# Designing a minibinder against a Saprospiraceae outer membrane β-barrel

A phenylalanine stood out among the small and acidic residues along one stretch of the binding site. It belonged to an outer membrane β-barrel protein from a Saprospiraceae bacterium, the target of a three-helix minibinder of 64 residues. The structures and binding outcomes described here all came from computation, and none was measured.

Target sequence, possibly one domain of the protein: MKRVFITLMLVAGFLGFQSAHAQFSAGAGLAYGTDSGVNGDGAIGIQARAMYQFMENIRGSANFTFFLVDDPVNFSTLNVDGHYLFLNESFLVYALAGLNLAFVSVDLGAFGDASDSELGLNLGGGIQLPITDALGLLGEVKYVIGDADQLVLTVGAIFGF

Starting binder: MIKMIKKVLERLEAAADDNEEAIDALIEFVTKLLSEGGKNEEFERFLKQVLEKLKKKKEEAEAQ

The predicted pose of the binder on its target:
């Protein structure tokens, strides 16, 4: 219940900033982290993101990525990025910089559990293609500097409001 | 992720103390990780060191 309340408060806060020419968008997609697997291998993740355009060329982005790693390991990341937008007639191109907060846990049930988190830096860019007035496709490449340096590739669908 | 997993494994190994069921669960997990392999030799050596510590703890727990 408290988690649902906090989530609703964060969403309401984001919506409250849409009073001018600002645009809110949300999306879902797949990510591939080249070092997001347990043994240092790559892993695929499922991502949800929310974005808010503060200015013509400046967009904020938050995403949560849940990586598909085998039990008993859980690995997820929260990313807060700033985008610099290059606009043209056909598609949107952007550069990004931001923060990566990685969470890992190992849960052995009644026998114990432990977790850790790590802060990292994001640098990268992406492309957003309009498909319809309300739907776009996003492709993003970012380099994460942190526990282990890696590339994270993302493809996703973006819905504007 | 390897660095965070190392920290987590060290905490789990330390918390097991003389609990034979927790030690057995950890041995199973670390053995699974070793059997899956990987490209990181340093992590593999770390896993082998943790496994050795767990087996020693198990022997000491059984001797009591």
């Amino acid at each position: 219940m408290k988690r649902v309340f906090i989530t609703l408060m964060l969403v309401a806060g984001f919506l409250g900033f849409q009073s001018a020419h600002a645009q809110f968008s949300a999306g879902a997609g797949l990510a591939y982290g080249t070092d997001s697997g347990v043994n240092g291998d790559g892993a695929i993740g499922i991502q949800a993101r929310a974005m808010y355009q503060f200015m013509e060329n400046i967009r904020g982005s938050a995403n949560f990525t849940f990586f598909l790693v085998d039990d008993p390991v859980n690995f997820s990341t929260l990313n807060v990025d700033g985008h610099y937008l290059f606009l043209n007639e056909s598609f949107l191109v952007y550069a990004l910089a931001g923060l990566n907060l990685a969470f890992v846990s190992v849960d052995l049930g009644a026998f114990g559990d432990a977790s850790d988190s790590e802060l990292g830096l994001n640098l990268g860019g992406g492309i957003q293609l309009p498909i319809t007035d309300a739907l776009g496709l996003l492709g993003e490449v970012k380099y994460v500097i942190g526990d282990a340096d890696q590339l994270v590739l993302t493809v996703g669908a973006i819905f504007g409001f | 992720m390897i660095k965070m997993i190392k920290k987590v494994l060290e905490r789990l190994e330390a918390a097991a103390d003389d609990n034979e069921e927790a030690i057995d669960a950890l041995i199973e997990f670390v053995t699974k990780l070793l059997s899956e392999g990987g490209k990181n030799e340093e992590f593999e050596r770390f896993l082998k060191q943790v496994l050795e510590k767990l087996k020693k703890k198990k022997e000491e727990a059984e001797a009591q």

The site combined strand residues, including Val104, Val106, Phe111 and Asp116, with loops around Val38, Asp70 and Asp147. A script chose swaps in the binder, and each candidate was compared with the parent sequence, meaning the best design up to that point.

## 1. F29I and G38A

Predicted affinity decreased with F29I and G38A. The binder's Phe29, in helix 2, had rested against the target's Pro72, Val73 and Val106. Isoleucine reached Leu108 but gave up Val73, while the binder's Leu12 slipped off Val106 and Asp113. A branched side chain may have filled this patch less well than a flat ring, although the loop swap G38A could have contributed.

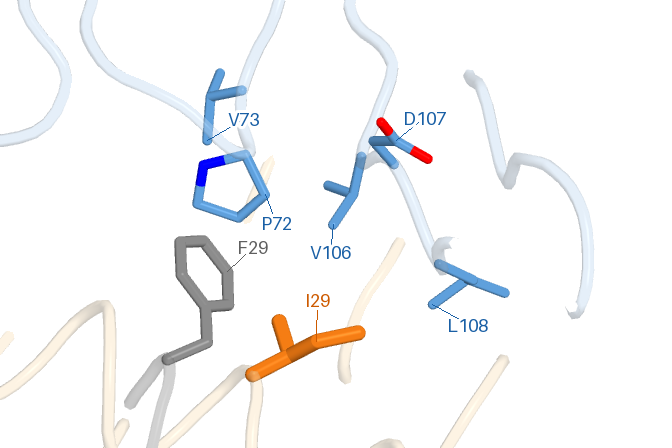
F29I near Pro72, Val73, Val106 and Leu108, with the old side chain gray, the new one orange and target residues blue. In every panel, a dashed line is a polar contact in that particular model; the description keeps to bonds found in a majority of the models.

## 2. A22L and K39Y

A22L with K39Y came out behind in the prediction. The binder's Ala22 had only grazed the target's Phe111, and its loop residue Lys39 had brushed the target's Asn39 and Asp41. Both replacements were bulky, so crowding was plausible, but the candidate could not be placed reliably enough to tell.

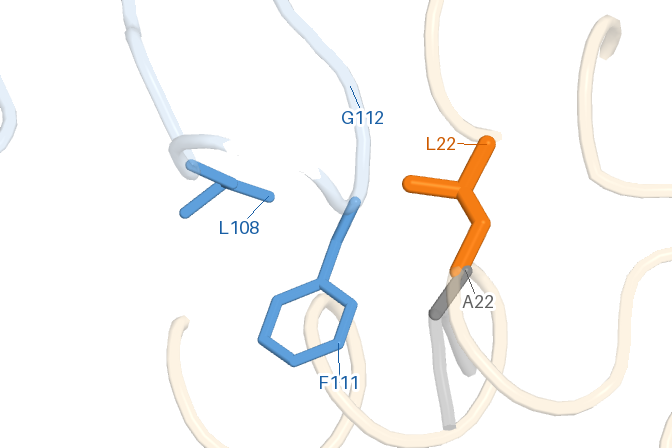
A22L beside the target's Leu108, Phe111 and Gly112.

## 3. L12N, F29M, L33Y and G37S

Together, L12N, F29M, L33Y and G37S gave a large predicted loss, and the binding arrangement became uncertain. The binder's Leu12 and Phe29 had shared the target's Val106, and its Leu33 had met Val38. Polar groups at positions 12 and 33 probably suited those valines poorly, though no swap could be singled out.

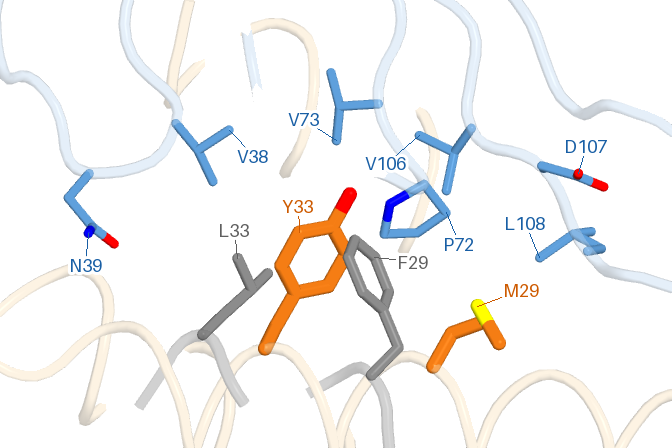
F29M and L33Y near the target's Val38, Pro72, Val73 and Val106.

## 4. M4R and R11F

Predicted affinity fell steeply with M4R and R11F, leaving no dependable model of the complex. In helix 1, Met4 had lain across the target's Ala102, Val104 and Asp116 to Glu118, while Arg11 had formed a salt bridge with Asp116. The pair put a charge on a partly nonpolar patch and removed one beside an aspartate, either of which could have been costly.

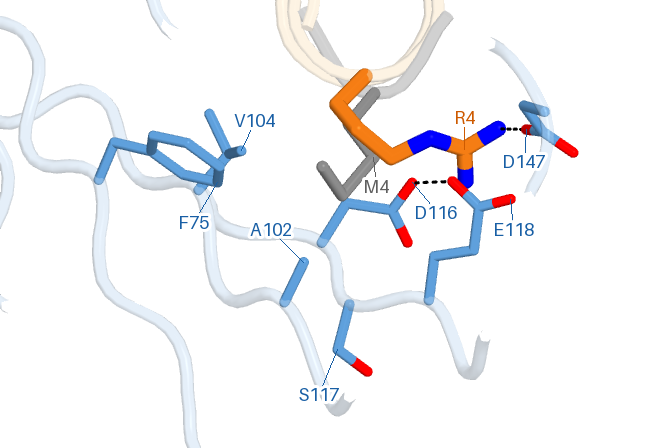
M4R among the target's Ala102, Val104, Glu118 and Asp147.

## 5. E21V and L26F

The candidate carrying E21V and L26F finished far behind in the prediction. Along helix 2, Glu21 had leaned on the target's Phe111 and Leu26 on Leu108. Greasier replacements might seem suited to such partners, but no trustworthy placement emerged, and the cause remained unclear.

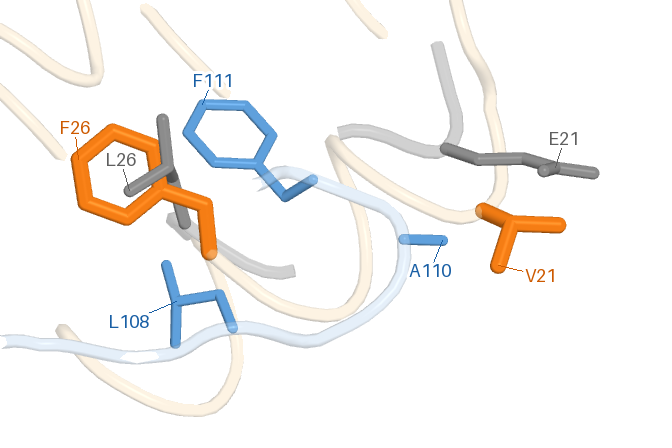
L26F and E21V beside the target's Leu108 and Phe111.

## 6. I5T, V8I, E21Y and F43V

A large predicted loss followed I5T, V8I, E21Y and F43V. The swaps spanned all three helices, altering residues that had touched the target's Val38, Val106, Phe111 and Asn39, respectively. Threonine offered less nonpolar surface than isoleucine, which may have mattered, but the position of the binder was too uncertain to assign a cause.

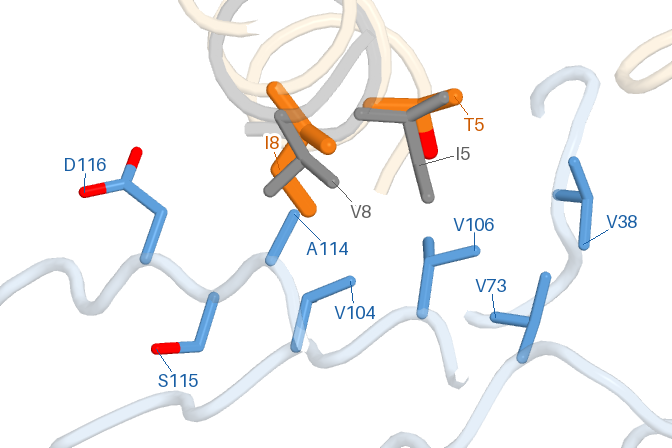
V8I and I5T near the target's Val38, Val104, Val106 and Ala114.

## 7. M1Y and V8I

With M1Y and V8I, predicted affinity decreased. The binder's Tyr1 kept methionine's contacts, including the target's Val38, Phe75 and Val104, and added a hydrogen bond to the Ser36 backbone. Ile8 extended its reach to the target's Val104 and Asp116. These extra contacts did not explain the loss.

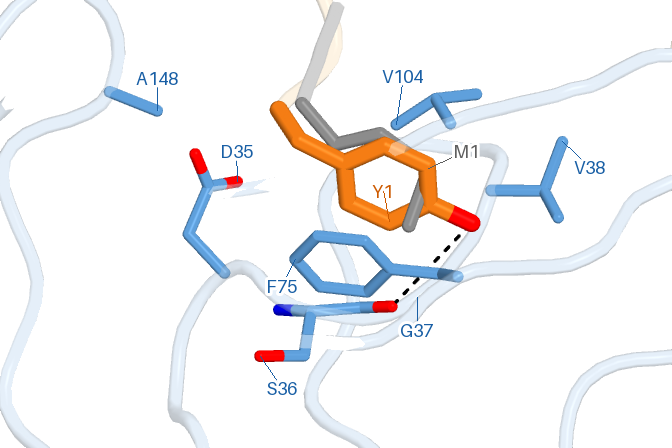
M1Y among the target's Ser36, Val38, Phe75 and Val104.

## 8. A22S and K39P

A22S and K39P left predicted affinity essentially unchanged, so the parent sequence stayed. The binder's Ser22 hydrogen-bonded to the backbone of the target's Phe111, and Pro39 settled against the target's Gly40. Meanwhile, the binder's Leu26 lost touch with Leu108, perhaps offsetting those additions.

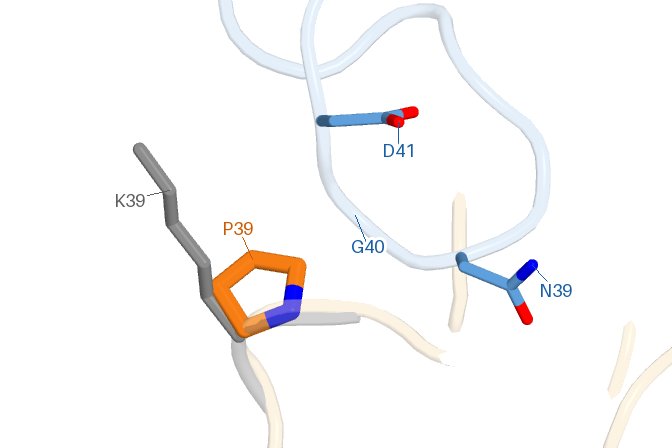
K39P beside the target's Asn39, Gly40 and Asp41.

## 9. I2Y and L12M

The prediction for I2Y with L12M was level with the parent sequence, and neither swap was kept. The binder's Met12 preserved leucine's contacts with the target's Val106, Asp113 and Ala114 and added Leu108, suggesting room for another flexible hydrophobe. Tyr2 left the target's Asn39 and Gly40, and the binder's Ile5 lost Val38.

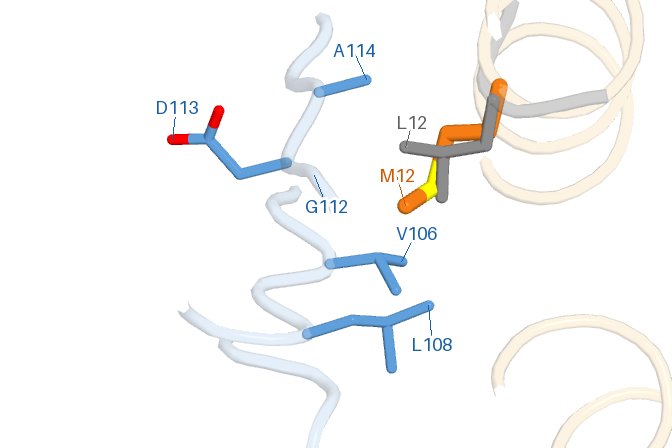
L12M near the target's Val106, Leu108, Asp113 and Ala114.

## 10. K7D, A22S, F29K and K39R

Combining K7D, A22S, F29K and K39R sharply decreased predicted affinity and left the complex poorly defined. The binder's Lys7 had paired with the target's Asp116 and Glu118, which would be expected to repel an aspartate. F29K also put a charge where a ring had covered proline and valines. Both were likelier culprits than A22S, which had been tolerated in candidate 8.

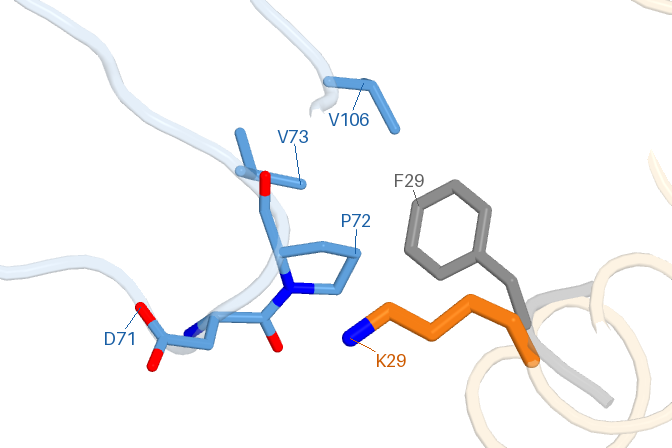
F29K, laid onto the earlier design's pose, near the target's Pro72, Val73 and Val106.

## 11. A15Q and V50A

A15Q and V50A brought a predicted gain, and this candidate became the parent sequence. The binder's Ala15 had made no lasting contact, whereas the longer, polar glutamine hydrogen-bonded to the backbone of the target's Asp113. The binder's Lys7 also came to rest against Asp116. The new hydrogen bond was a plausible cause, but V50A, away from the interface in helix 3, could have acted through the fold.

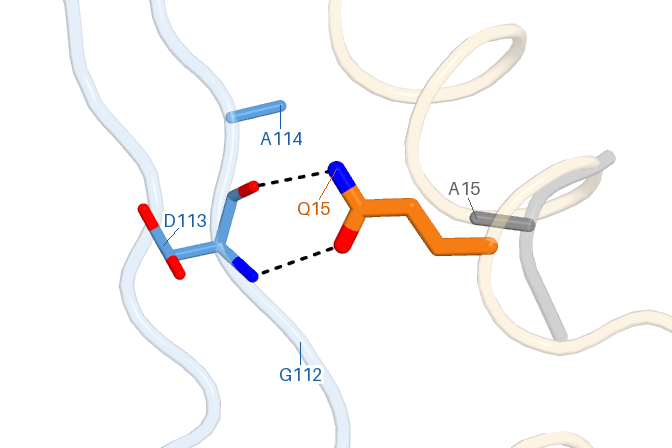
A15Q beside the target's Gly112, Asp113 and Ala114.

## 12. R11K and N40D

Predicted affinity held steady with R11K and N40D, which were not adopted. Like arginine, the binder's Lys11 touched the target's Ala114, hydrogen-bonded to the Ser115 backbone and paired with Asp116. Either long cation apparently served here. The binder's position 40 remained at the fringe, just brushing the target's Asn39.

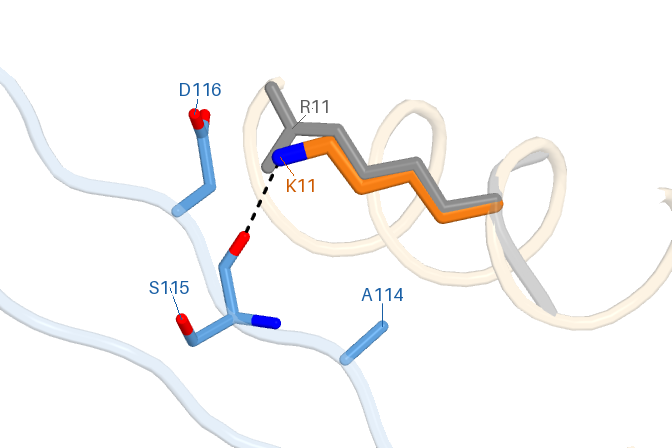
R11K beside the target's Ala114, Ser115 and Asp116.

## 13. M4W and G38R

M4W with G38R produced a large predicted loss and no credible bound arrangement. A rigid indole may not have fitted where the binder's Met4 had lain between the target's Val104 and Glu118. Replacing Gly38 could also have strained the binder's loop, since glycine adopts backbone angles that other residues resist.

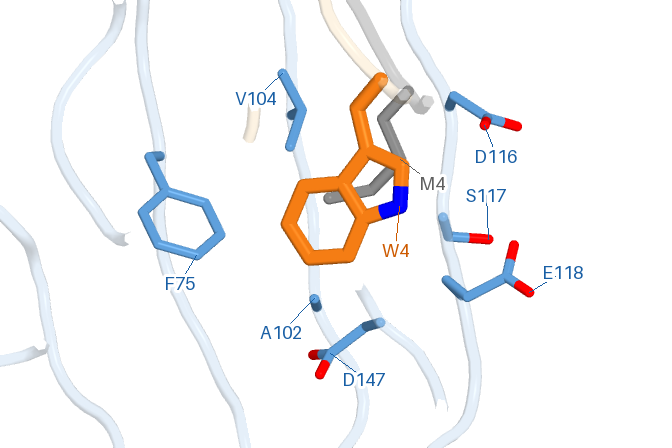
M4W among the target's Phe75, Ala102, Val104 and Glu118.

## 14. Q15M and L33F

Q15M and L33F put the candidate far behind in the prediction. The binder's Met15 lacked glutamine's hydrogen bond to the target's Asp113. Phe33 kept the target's Val38 and reached Val73, but lost a backbone hydrogen bond to Asn39. The binder's Ile5, Leu12 and Ala22 also shed contacts, so the damage may have combined lost polar links with a shifted fit.

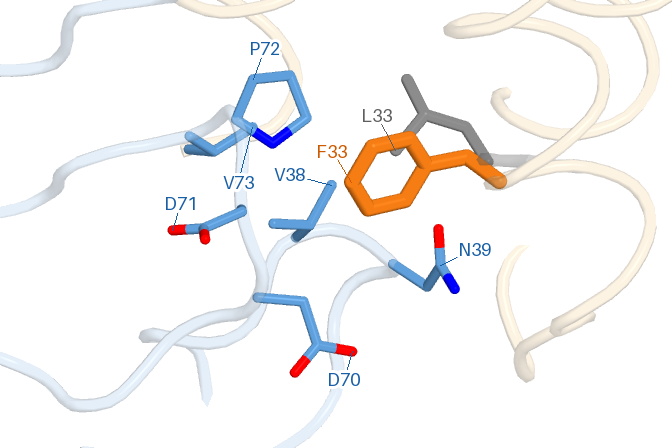
L33F near the target's Val38, Asn39 and Val73.

## 15. M4L and R11Y

Predicted affinity decreased greatly with M4L and R11Y. The binder's Leu4 retained methionine's contacts, but Tyr11 kept only the target's Ala114, losing the Ser115 hydrogen bond and Asp116 salt bridge. The binder's Gln15 let go of Asp113, and Met1 of Val104. Alongside candidates 4 and 12, this suggested a need for positive charge at position 11, although both aromatic swaps there had come with a change at Met4.

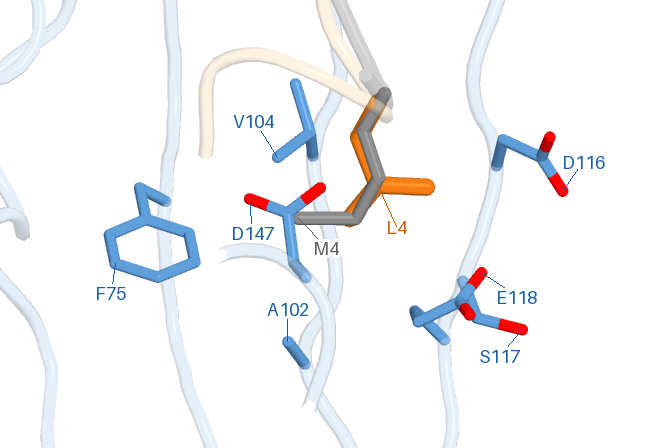
M4L among the target's Ala102, Val104, Asp116 and Asp147.

## 16. I2P and K7R

The candidate with I2P and K7R came out ahead in the prediction and became the parent sequence. The binder's Lys7 had by then paired only with the target's Asp116, whereas arginine's broad guanidinium group also engaged Glu118 and Asp147. Pro2 kept the target's Gly40 but not Asn39, and the binder's Met1 gained backbone hydrogen bonds to the target's Asp35 and Gly37. Better charge pairing, a stiffer N-terminus or both could have been responsible.

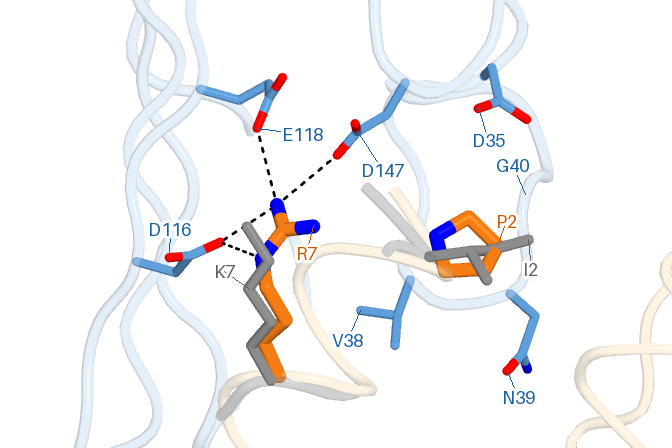
K7R and I2P with the target's Asp35, Gly40, Asp116, Glu118 and Asp147.

## 17. M1R, V8N, R11H and F29V

M1R, V8N, R11H and F29V led to a large predicted loss, with no reliable placement of the binder. Its Met1, Val8 and Phe29 had covered nonpolar target residues, including Phe75, Val104 and Val106, and were now charged, polar and smaller, respectively. Histidine, usually neutral, was also a doubtful partner for the target's Asp116. Any of these changes could have contributed.

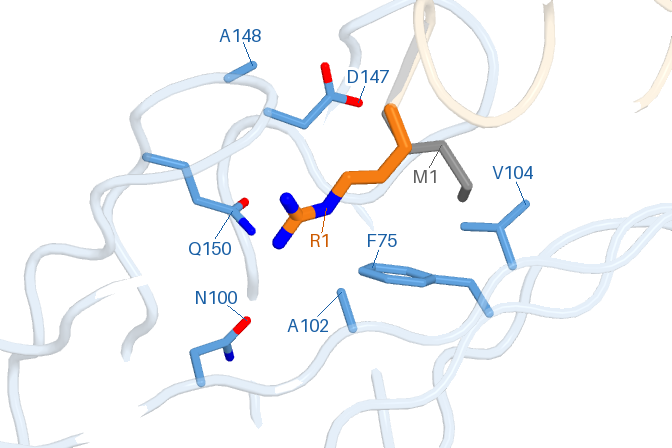
M1R near the target's Phe75, Val104, Asp147 and Ala148.

## 18. I5M, R11K, E36K and K39P

Predicted affinity increased with I5M, R11K, E36K and K39P, and all four entered the parent sequence. The binder's Glu36 had sat near the like-charged Asp70 of the target, and lysine replaced that repulsion with a salt bridge. Met5 kept the target's Val38 and traded Val73 for Val106. Lys11 preserved arginine's contacts, and Pro39 lay against the target's Gly40 and Asp41, while the binder's Met1, Pro2 and Leu33 lost some contacts.

R11K and K39P had each appeared in a candidate with no predicted change. That pointed toward E36K or I5M, though neither was tested alone.

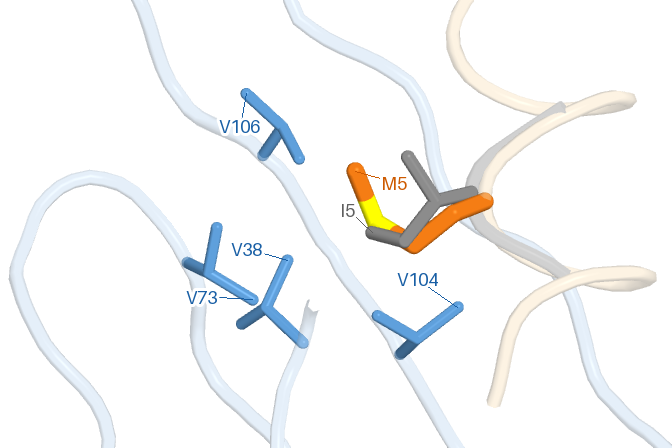
I5M among the target's Val38, Val73, Val104 and Val106.

## 19. M4I, R7K, Q15R and L47I

The set M4I, R7K, Q15R and L47I came out far behind in the prediction. The binder's Ile4 and Lys7 kept their predecessors' partners, and Arg15 even added a salt bridge to the target's Asp113. Ile47 lost only a glancing contact. Elsewhere, the binder's Met5, Leu12 and Lys32 separated from the target's Val38, Gly112 and Asp71, respectively. The fit may have shifted, but the contacts did not account for so large a loss.

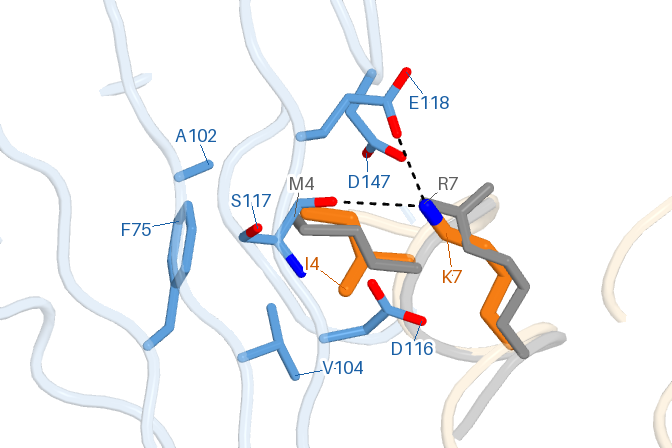
M4I and R7K near the target's Val104, Asp116, Glu118 and Asp147.

## What the predictions favored at this site

Candidate 18 was the best design overall, with a confidently modelled interface and a large predicted gain over the start. It carried I2P, I5M, K7R, R11K, A15Q, E36K, K39P and V50A.

Final binder: MPKMMKRVLEKLEAQADDNEEAIDALIEFVTKLLSKGGPNEEFERFLKQALEKLKKKKEEAEAQ

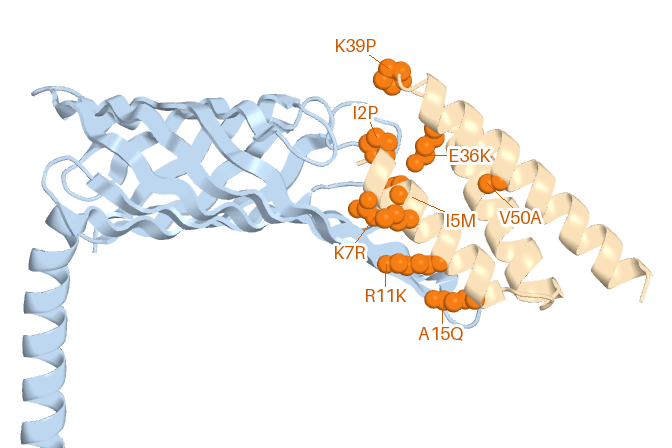
The final complex, with the target pale blue, the binder pale orange and side chains that differ from the start shown as orange spheres.

The predictions favored a nonpolar center, with the binder's Met1, Met4, Met5, Val8, Leu12, Leu26 and Phe29 covering the target's surface around Val38, Val73, Val104, Val106 and Leu108. Every candidate that replaced Met4 or Phe29 lost ground, though always with other swaps present. Position 12 tolerated methionine, and position 22, beside the target's Phe111, tolerated a small serine.

Around that center, the predictions favored positive side chains facing the target's acids: arginine at binder position 7 for Asp116 and Glu118, lysine or arginine at 11 for Asp116, and lysine at 36 for Asp70. Glutamine at 15 supplied a hydrogen bond to the target's Asp113 backbone, and prolines were accommodated at binder positions 2 and 39.

The predictions argued against combinations that put charged or polar groups in the nonpolar center, an acid at binder position 7, or aromatic rings at 4, 11 or 33. Added contacts alone were a poor guide, since several candidates made new ones and still decreased in predicted affinity.